Mutating a minibinder against a bacterial nucleotidyltransferase domain

The surface covered by this binder combined a helix bearing basic and hydrophobic side chains, a neighbouring strand, and nearby loops and short helical segments. It belonged to a bacterial nucleotidyltransferase domain-containing protein. All structures were generated by a model, and the effects on binding were predicted from them rather than measured.

Target sequence: MNPKKIDLSQIINAILREVDAEKVILFGSRARGDNKPTSDLDLLVIEKGKFSKERSRWNETKKIRMALKDYKISKDILVFTEEEVNYWKDSINHIIPTCLEEGKVLYERS

Starting binder, 78 residues: QPKLTLEETLKIYEEQYEKAKKEGYLKDVEENFDDPDEQISASAVKLLDYFAENGIIDDNMLHNYAPIIKELKRRRRQ

Folding the sequences together gives this model.
Amino acid sequence: MNPKKIDLSQIINAILREVDAEKVILFGSRARGDNKPTSDLDLLVIEKGKFSKERSRWNETKKIRMALKDYKISKDILVFTEEEVNYWKDSINHIIPTCLEEGKVLYERS
Amino acid sequence: QPKLTLEETLKIYEEQYEKAKKEGYLKDVEENFDDPDEQISASAVKLLDYFAENGIIDDNMLHNYAPIIKELKRRRRQ
Repeated sequence: MNPKKIDLSQIINAILREVDAEKVILFGSRARGDNKPTSDLDLLVIEKGKFSKERSRWNETKKIRMALKDYKISKDILVFTEEEVNYWKDSINHIIPTCLEEGKVLYERS
Repeated sequence: QPKLTLEETLKIYEEQYEKAKKEGYLKDVEENFDDPDEQISASAVKLLDYFAENGIIDDNMLHNYAPIIKELKRRRRQ
């Protein structure tokens, strides 16, 4: 049985079916171009609005991870709000500036 | 505030991971993900909210967040 091939456009479509994303950014080694075939798939998903009990960071992340379950590579899926991205983008002590500096935008709502 | 090293941050993370696990906070991760690398990544995301809820979050933890995930996966693979 062949493992499911990584197709970034299909991955983006799967994410968009689950969450209302404003932007999806590839980061890490795959964005830098120094990845190996076994490297993690590192994605930052940015959403509008605040998280709540009804729409938590965890439940949004879980929906995305479940939708991508058949991809047999290790995945790091980060979900942040636009407000969080704007708050942390200039901080030296947060992962968000690193994602924004090295990342490649795979999807952005027009 | 002094910047924590990755090792110092990892120690705090592992202590809180064990506490959260004992409290059943990570049960949803354990029940929904069989792959150990997925459990590591999903637990880390869930623990961000756990830290905030318990007043533990600080900027140094957030700075080392992605490196913590990478290091935990690397240690597990050895």

At the start, binder residues D28, V29, F33, A42 and K46 surrounded target W58. The binder's D28, E38 and D49 paired with basic target side chains, while its K70 and K73 faced acidic ones. On helix 4, binder L62 and Y65 rested against target W88 and L78, respectively. Each mutant was built on the best design so far, called the reference, and compared with it.

V45Q left predicted binding essentially unchanged, and the starting design remained the reference. On binder helix 3, valine had touched target R57 and T61, whereas glutamine kept only T61. The site appeared to tolerate a longer, polar side chain without benefiting from it.

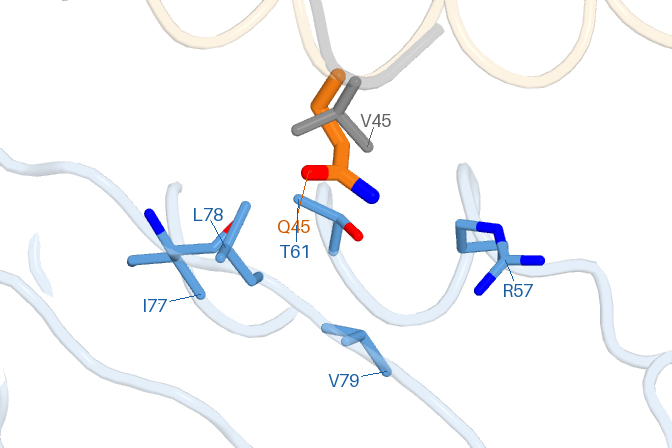
V45Q beside target R57 and T61, with the old side chain gray, the new one orange and target residues blue. Here and below, any dashes link polar atoms that lie close in one sampled model; the text counts only contacts that most of the models share.

D28Y was computed to be strongly unfavorable. The aspartate on helix 2 had hydrogen-bonded to target W58 and formed a salt bridge with target K62. The mutant could not be placed reliably, plausibly because tyrosine removed the charge and added a bulky ring.

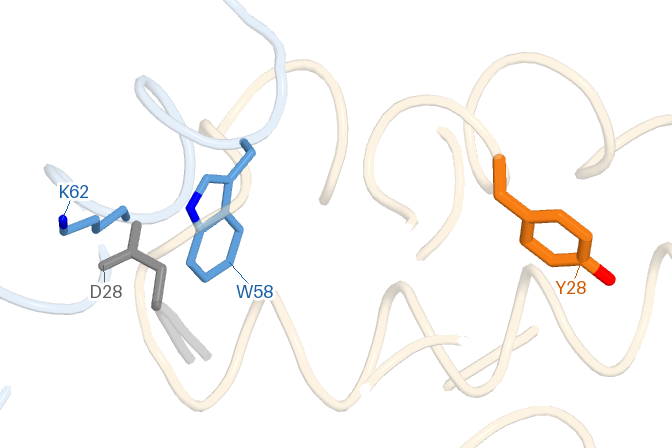
D28Y laid onto the reference pose, with target W58 and K62.

Together, D59E, N64Y and A66G improved predicted binding, and all were carried forward. None of the new helix 4 residues held a steady target contact, although D59 had lain against target W88 and N93. Elsewhere, binder A42 reached target R65, while binder K70 lost salt bridges to target D40 and D42. These contacts did not explain the gain or single out a mutation.

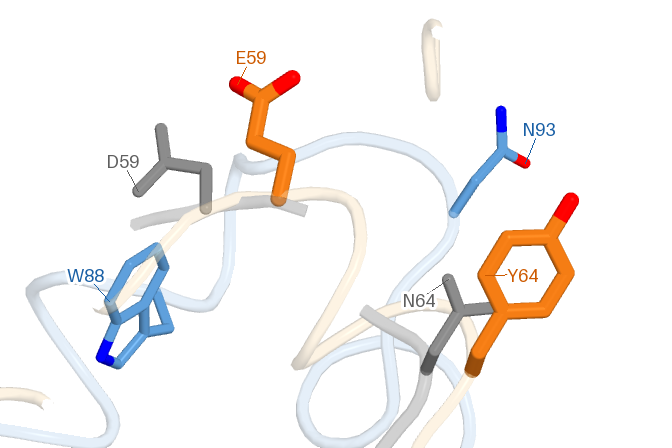
D59E and N64Y with target W88 and N93.

The mutant with S41T, L47M and L62Q scored below the new reference. T41 exchanged a hydrogen bond to the target K75 backbone for contact with target D76, and position 47 stayed off the interface. Q62 still met target W88 but lost leucine's packing against target H94. Polarity among these rings may have been costly, though the effects could not be separated here.

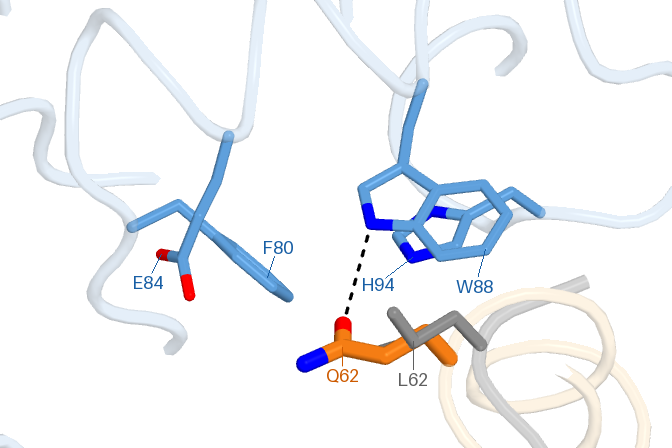
L62Q near target F80, W88 and H94, with the old binder laid onto the new pose.

With D28E, the modelled interface deteriorated. Glutamate preserved the interactions with target W58 and K62, but packing was lost between binder A42 and target R65, and between binder D49 and target R57. The extra methylene may have nudged the binder out of position, suggesting that length mattered even when charge was conserved.

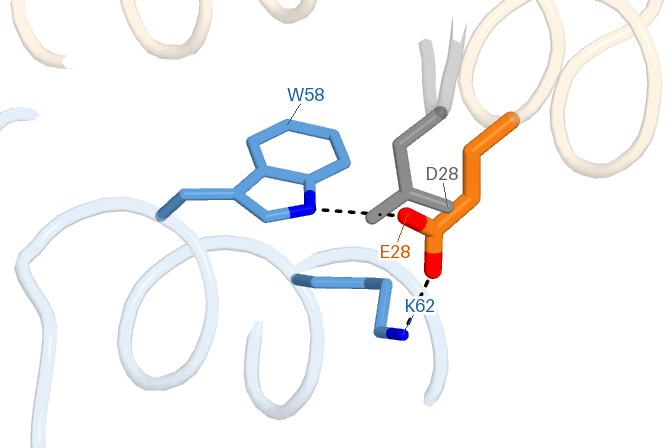
D28E with target W58 and K62.

Combining E38Y, L48F and H63K greatly reduced predicted binding. On helix 3, E38 had formed salt bridges with target R65 and K75, while tyrosine merely leaned on target T61 and R65. F48 reached target I95, but K63 lost histidine's hold on target N93. The whole pose shifted, and the new packing apparently could not replace the lost polar pairings.

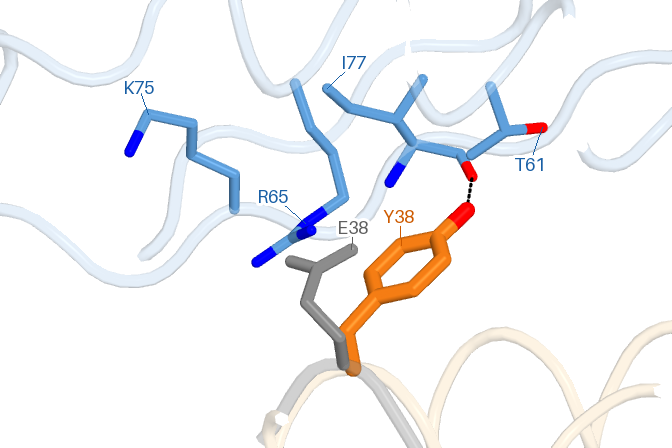
E38Y near target T61, R65 and K75, with the old binder laid onto the new pose.

K73E underperformed the reference in silico. The helix 4 lysine had paired with target D40, and glutamate put a negative charge beside that same carboxylate. Repulsion probably outweighed its hydrogen bond to target S74.

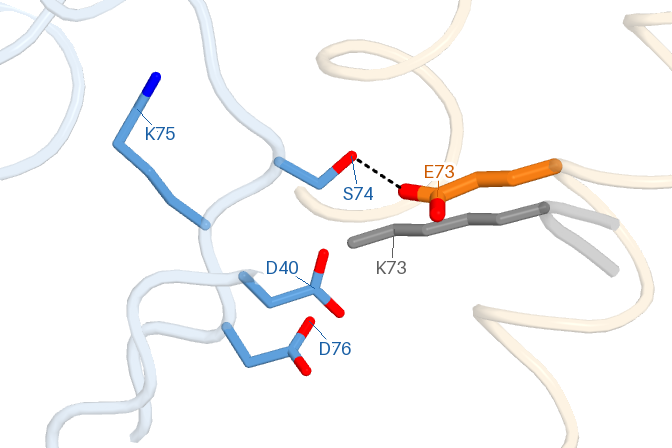
K73E with target D40, S74 and D76.

F33L, S41T and K73L together scored far below the reference, and no dependable binding pose emerged. F33, in a binder loop, had spanned target W58, R65 and M66. Leucine offered less surface there and could not pair with target D40 at position 73, so either substitution might have contributed.

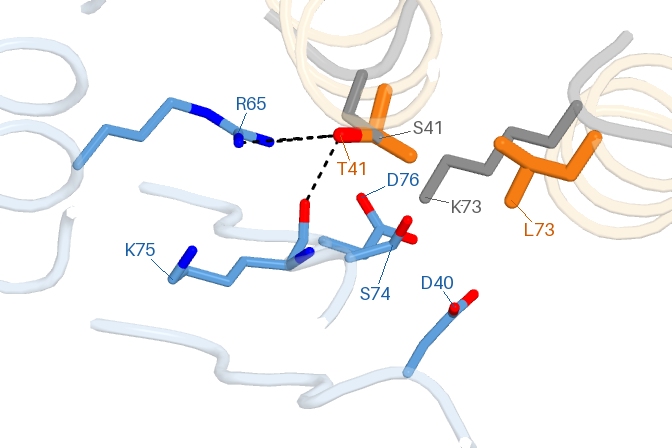
K73L and S41T with target D40, R65, K75 and D76.

Predicted binding was also sharply reduced by N32G, F33K and K73R, which left the binder's placement uncertain. N32 had only grazed target K62 and M66, and arginine preserved the charge at position 73. Likelier causes were the loss of the F33 ring from its largely hydrophobic seat and a loosening of helix 2 by glycine.

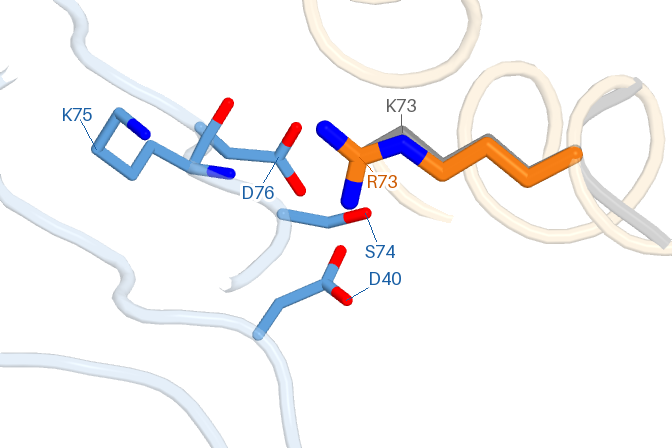
K73R laid onto the reference pose, with target D40, S74 and D76.

The combination of E38Q, V45Y and K73Y was computed to be highly unfavorable. It neutralized the binder's partners for target R65, K75 and D40, and put a large ring where valine had fitted against target R57 and T61. Without a trustworthy pose, lost attraction and crowding could not be distinguished.

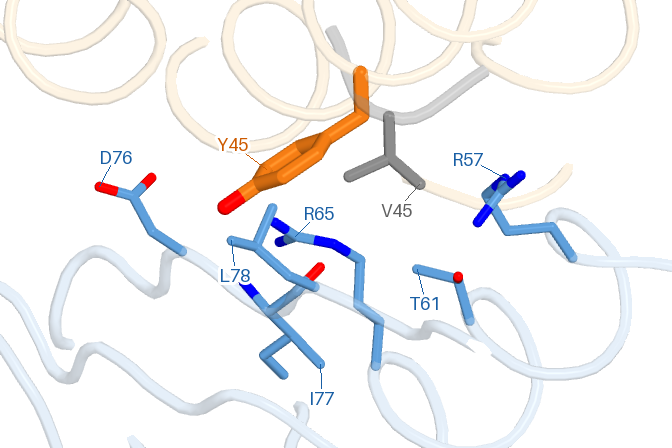
V45Y laid onto the reference pose, with target R57, T61 and L78.

S41T alone outperformed the reference in silico and was kept. On helix 3, threonine retained serine's hydrogen bond to the target K75 backbone, added one to target R65 and packed against target D76. Its methyl group may have filled space while orienting the hydroxyl. The earlier losses in mutants containing S41T therefore probably arose from the accompanying mutations.

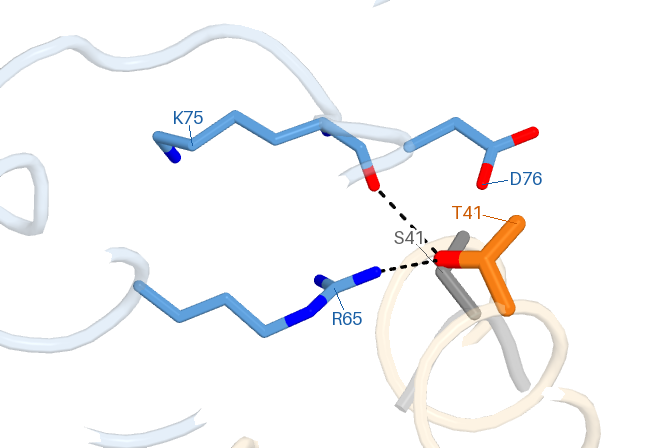
S41T with target R65, K75 and D76.

I57L, L62Q and P67Q jointly reduced predicted binding. In this reference, binder L62 nestled among target F80, W88, H94 and I95, but glutamine packed only against W88, to which it also hydrogen-bonded. Loop position 57 had no steady contact before or after, and Q67 bonded to the target N93 backbone. The added polar contacts seemingly did not repay the lost hydrophobic ones.

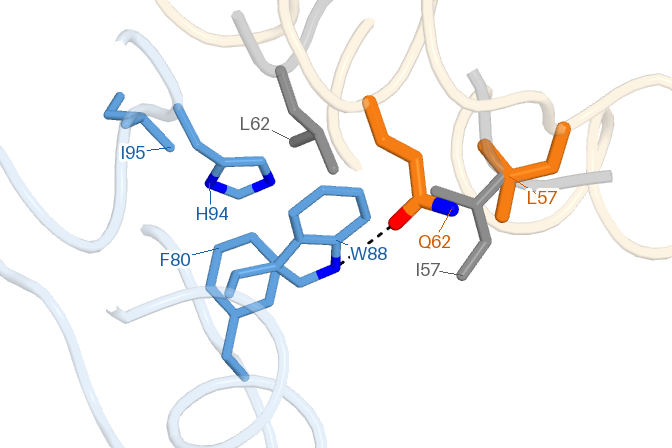
L62Q and I57L with target F80, W88, H94 and I95.

On its own, L62Q made the modelled interface deteriorate severely. Glutamine hydrogen-bonded to target W88 and H94 but gave up packing with target F80, H94 and I95. Burying an amide means stripping away its water, and hydrogen bonds often only recover that cost. A preference for leucine in this hydrophobic patch fitted every mutant carrying L62Q.

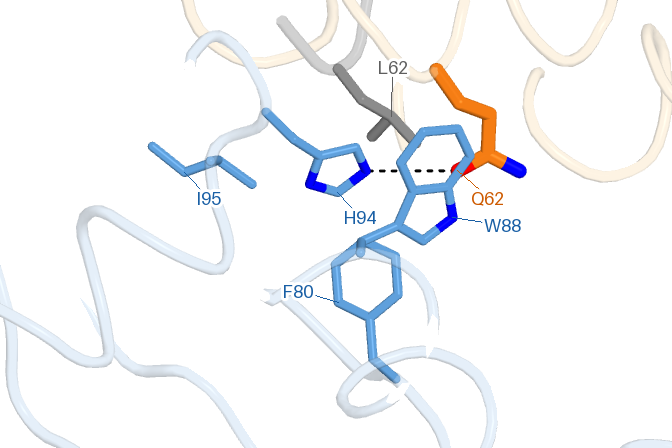
L62Q with target F80, W88, H94 and I95.

The mutant bearing D28N, N32E and E59D fell far below the reference in silico and had no convincing pose. Asparagine removed the charge that binder D28 presented to target K62, and a new acid nearby at position 32 did not rescue the design. E59D also shortened a side chain that now touched target W88, so the blame could not be assigned to D28N alone.

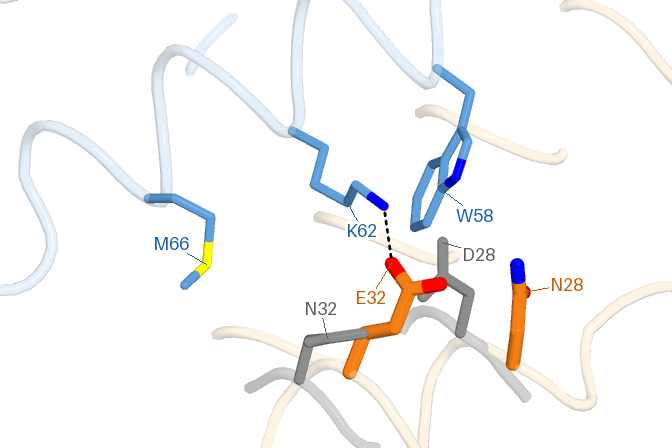
N32E and D28N with target W58, K62 and M66.

A52S was computed to be favorable and became part of the reference. Neither alanine nor serine at this loop position contacted the target steadily. Binder L48 gained packing against target F80, while binder E38 lost its contact with target S74. An indirect adjustment of the loop was possible, but the contacts gave no clear explanation.

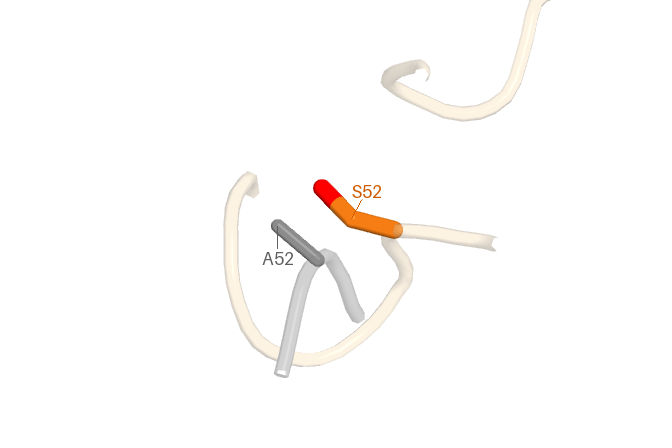
A52S, with no target residue close enough to be drawn.

K46L greatly reduced predicted binding. Leucine still lay against target W58, as the helix 3 lysine had. Further along that helix, however, E38 lost its salt bridge to target R65, and T41 traded its hydrogen bonds with target R65 and K75 for one with target D76. The branched side chain may have reseated the helix at the expense of this network.

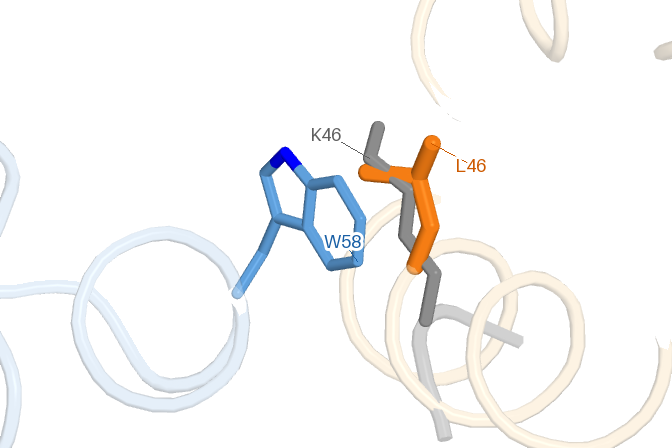
K46L with target W58.

The modelled interface deteriorated sharply with Y65H. From helix 4, tyrosine had hydrogen-bonded to target D76 and covered target L78 and I95. Histidine only brushed target L78 and F80, so the smaller ring probably lacked the reach to serve both the polar and nonpolar partners.

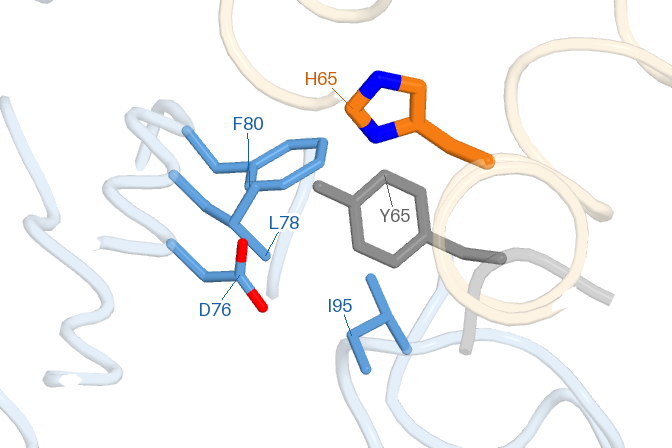
Y65H with target D76, L78, F80 and I95.

I57V scored far below the reference. The loop isoleucine had by now come to rest on target F80, and valine lost that contact, as did binder L62. Although position 57 had lacked steady contacts earlier, it may have helped support the hydrophobic cluster around this ring.

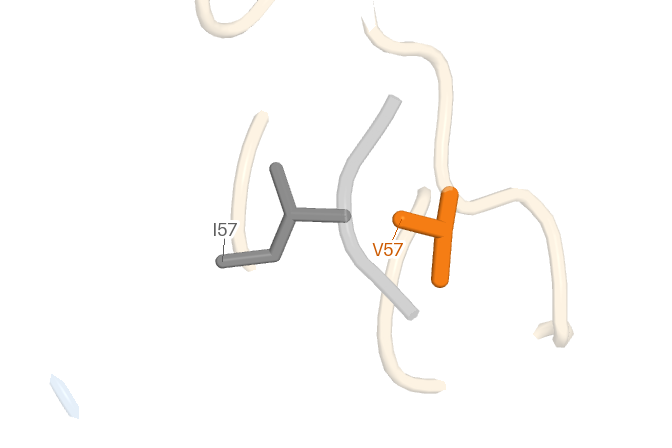
I57V, with the old binder laid onto the new pose and no target residue close enough to be drawn.

E38V, K46A and I56E together were computed to be strongly unfavorable, and the binder found no reliable position. The mutations removed the acid facing target R65 and K75, trimmed a side chain covering target W58, and put a charge where a loop isoleucine had met target Y87 and W88. Any of these could have contributed.

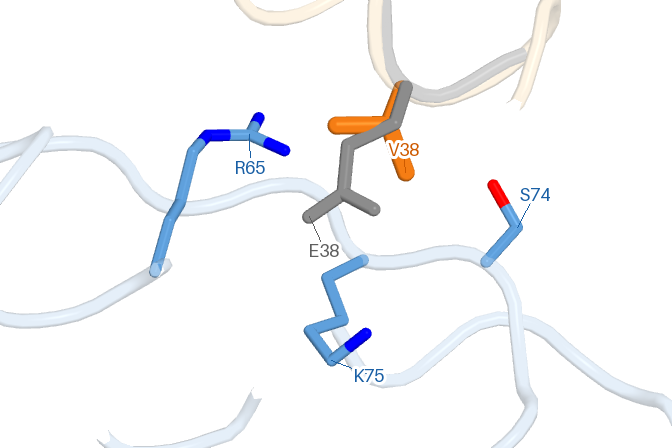
E38V laid onto the reference pose, with target R65, S74 and K75.

The best design overall carried S41T, A52S, D59E, N64Y and A66G. It far outperformed the starting binder in silico, and its interface was predicted with confidence.

Final binder: QPKLTLEETLKIYEEQYEKAKKEGYLKDVEENFDDPDEQITASAVKLLDYFSENGIIDENMLHYYGPIIKELKRRRRQ

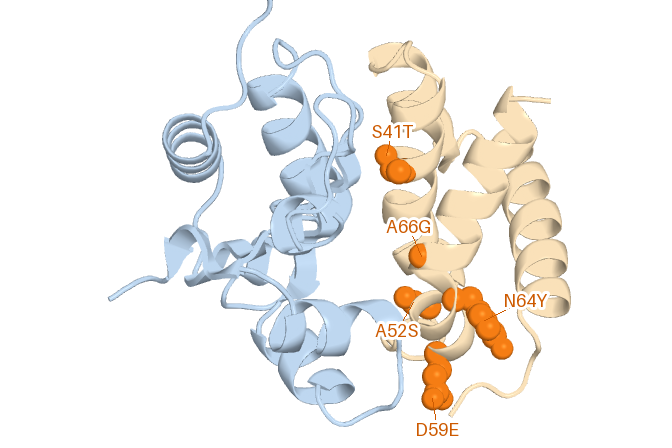
The final complex, with the target pale blue, the binder pale orange and side chains that differ from the start as orange spheres.

The predictions favored a binder that covered both hydrophobic areas of this target. Around target W58, that meant binder V29, aromatic F33, small A42 and the long chain of K46. Across target L78, F80, Y87, W88 and I95, it meant aliphatic side chains at binder positions 48, 56, 57 and 62, with tyrosine at 65.

Around these areas, the preferred designs matched the target's charges: a short acid at binder position 28 for target K62, glutamate at 38 for target R65 and K75, aspartate at 49 for target R57, and lysine at 73 for target D40. Threonine at binder position 41 supplied both hydrogen bonding and packing. The evidence was firmest for mutations tested alone, where the predictions argued against enlarging the binder's D28, reversing the charge of K73, replacing K46 with leucine, making L62 polar, or shortening I57 or Y65.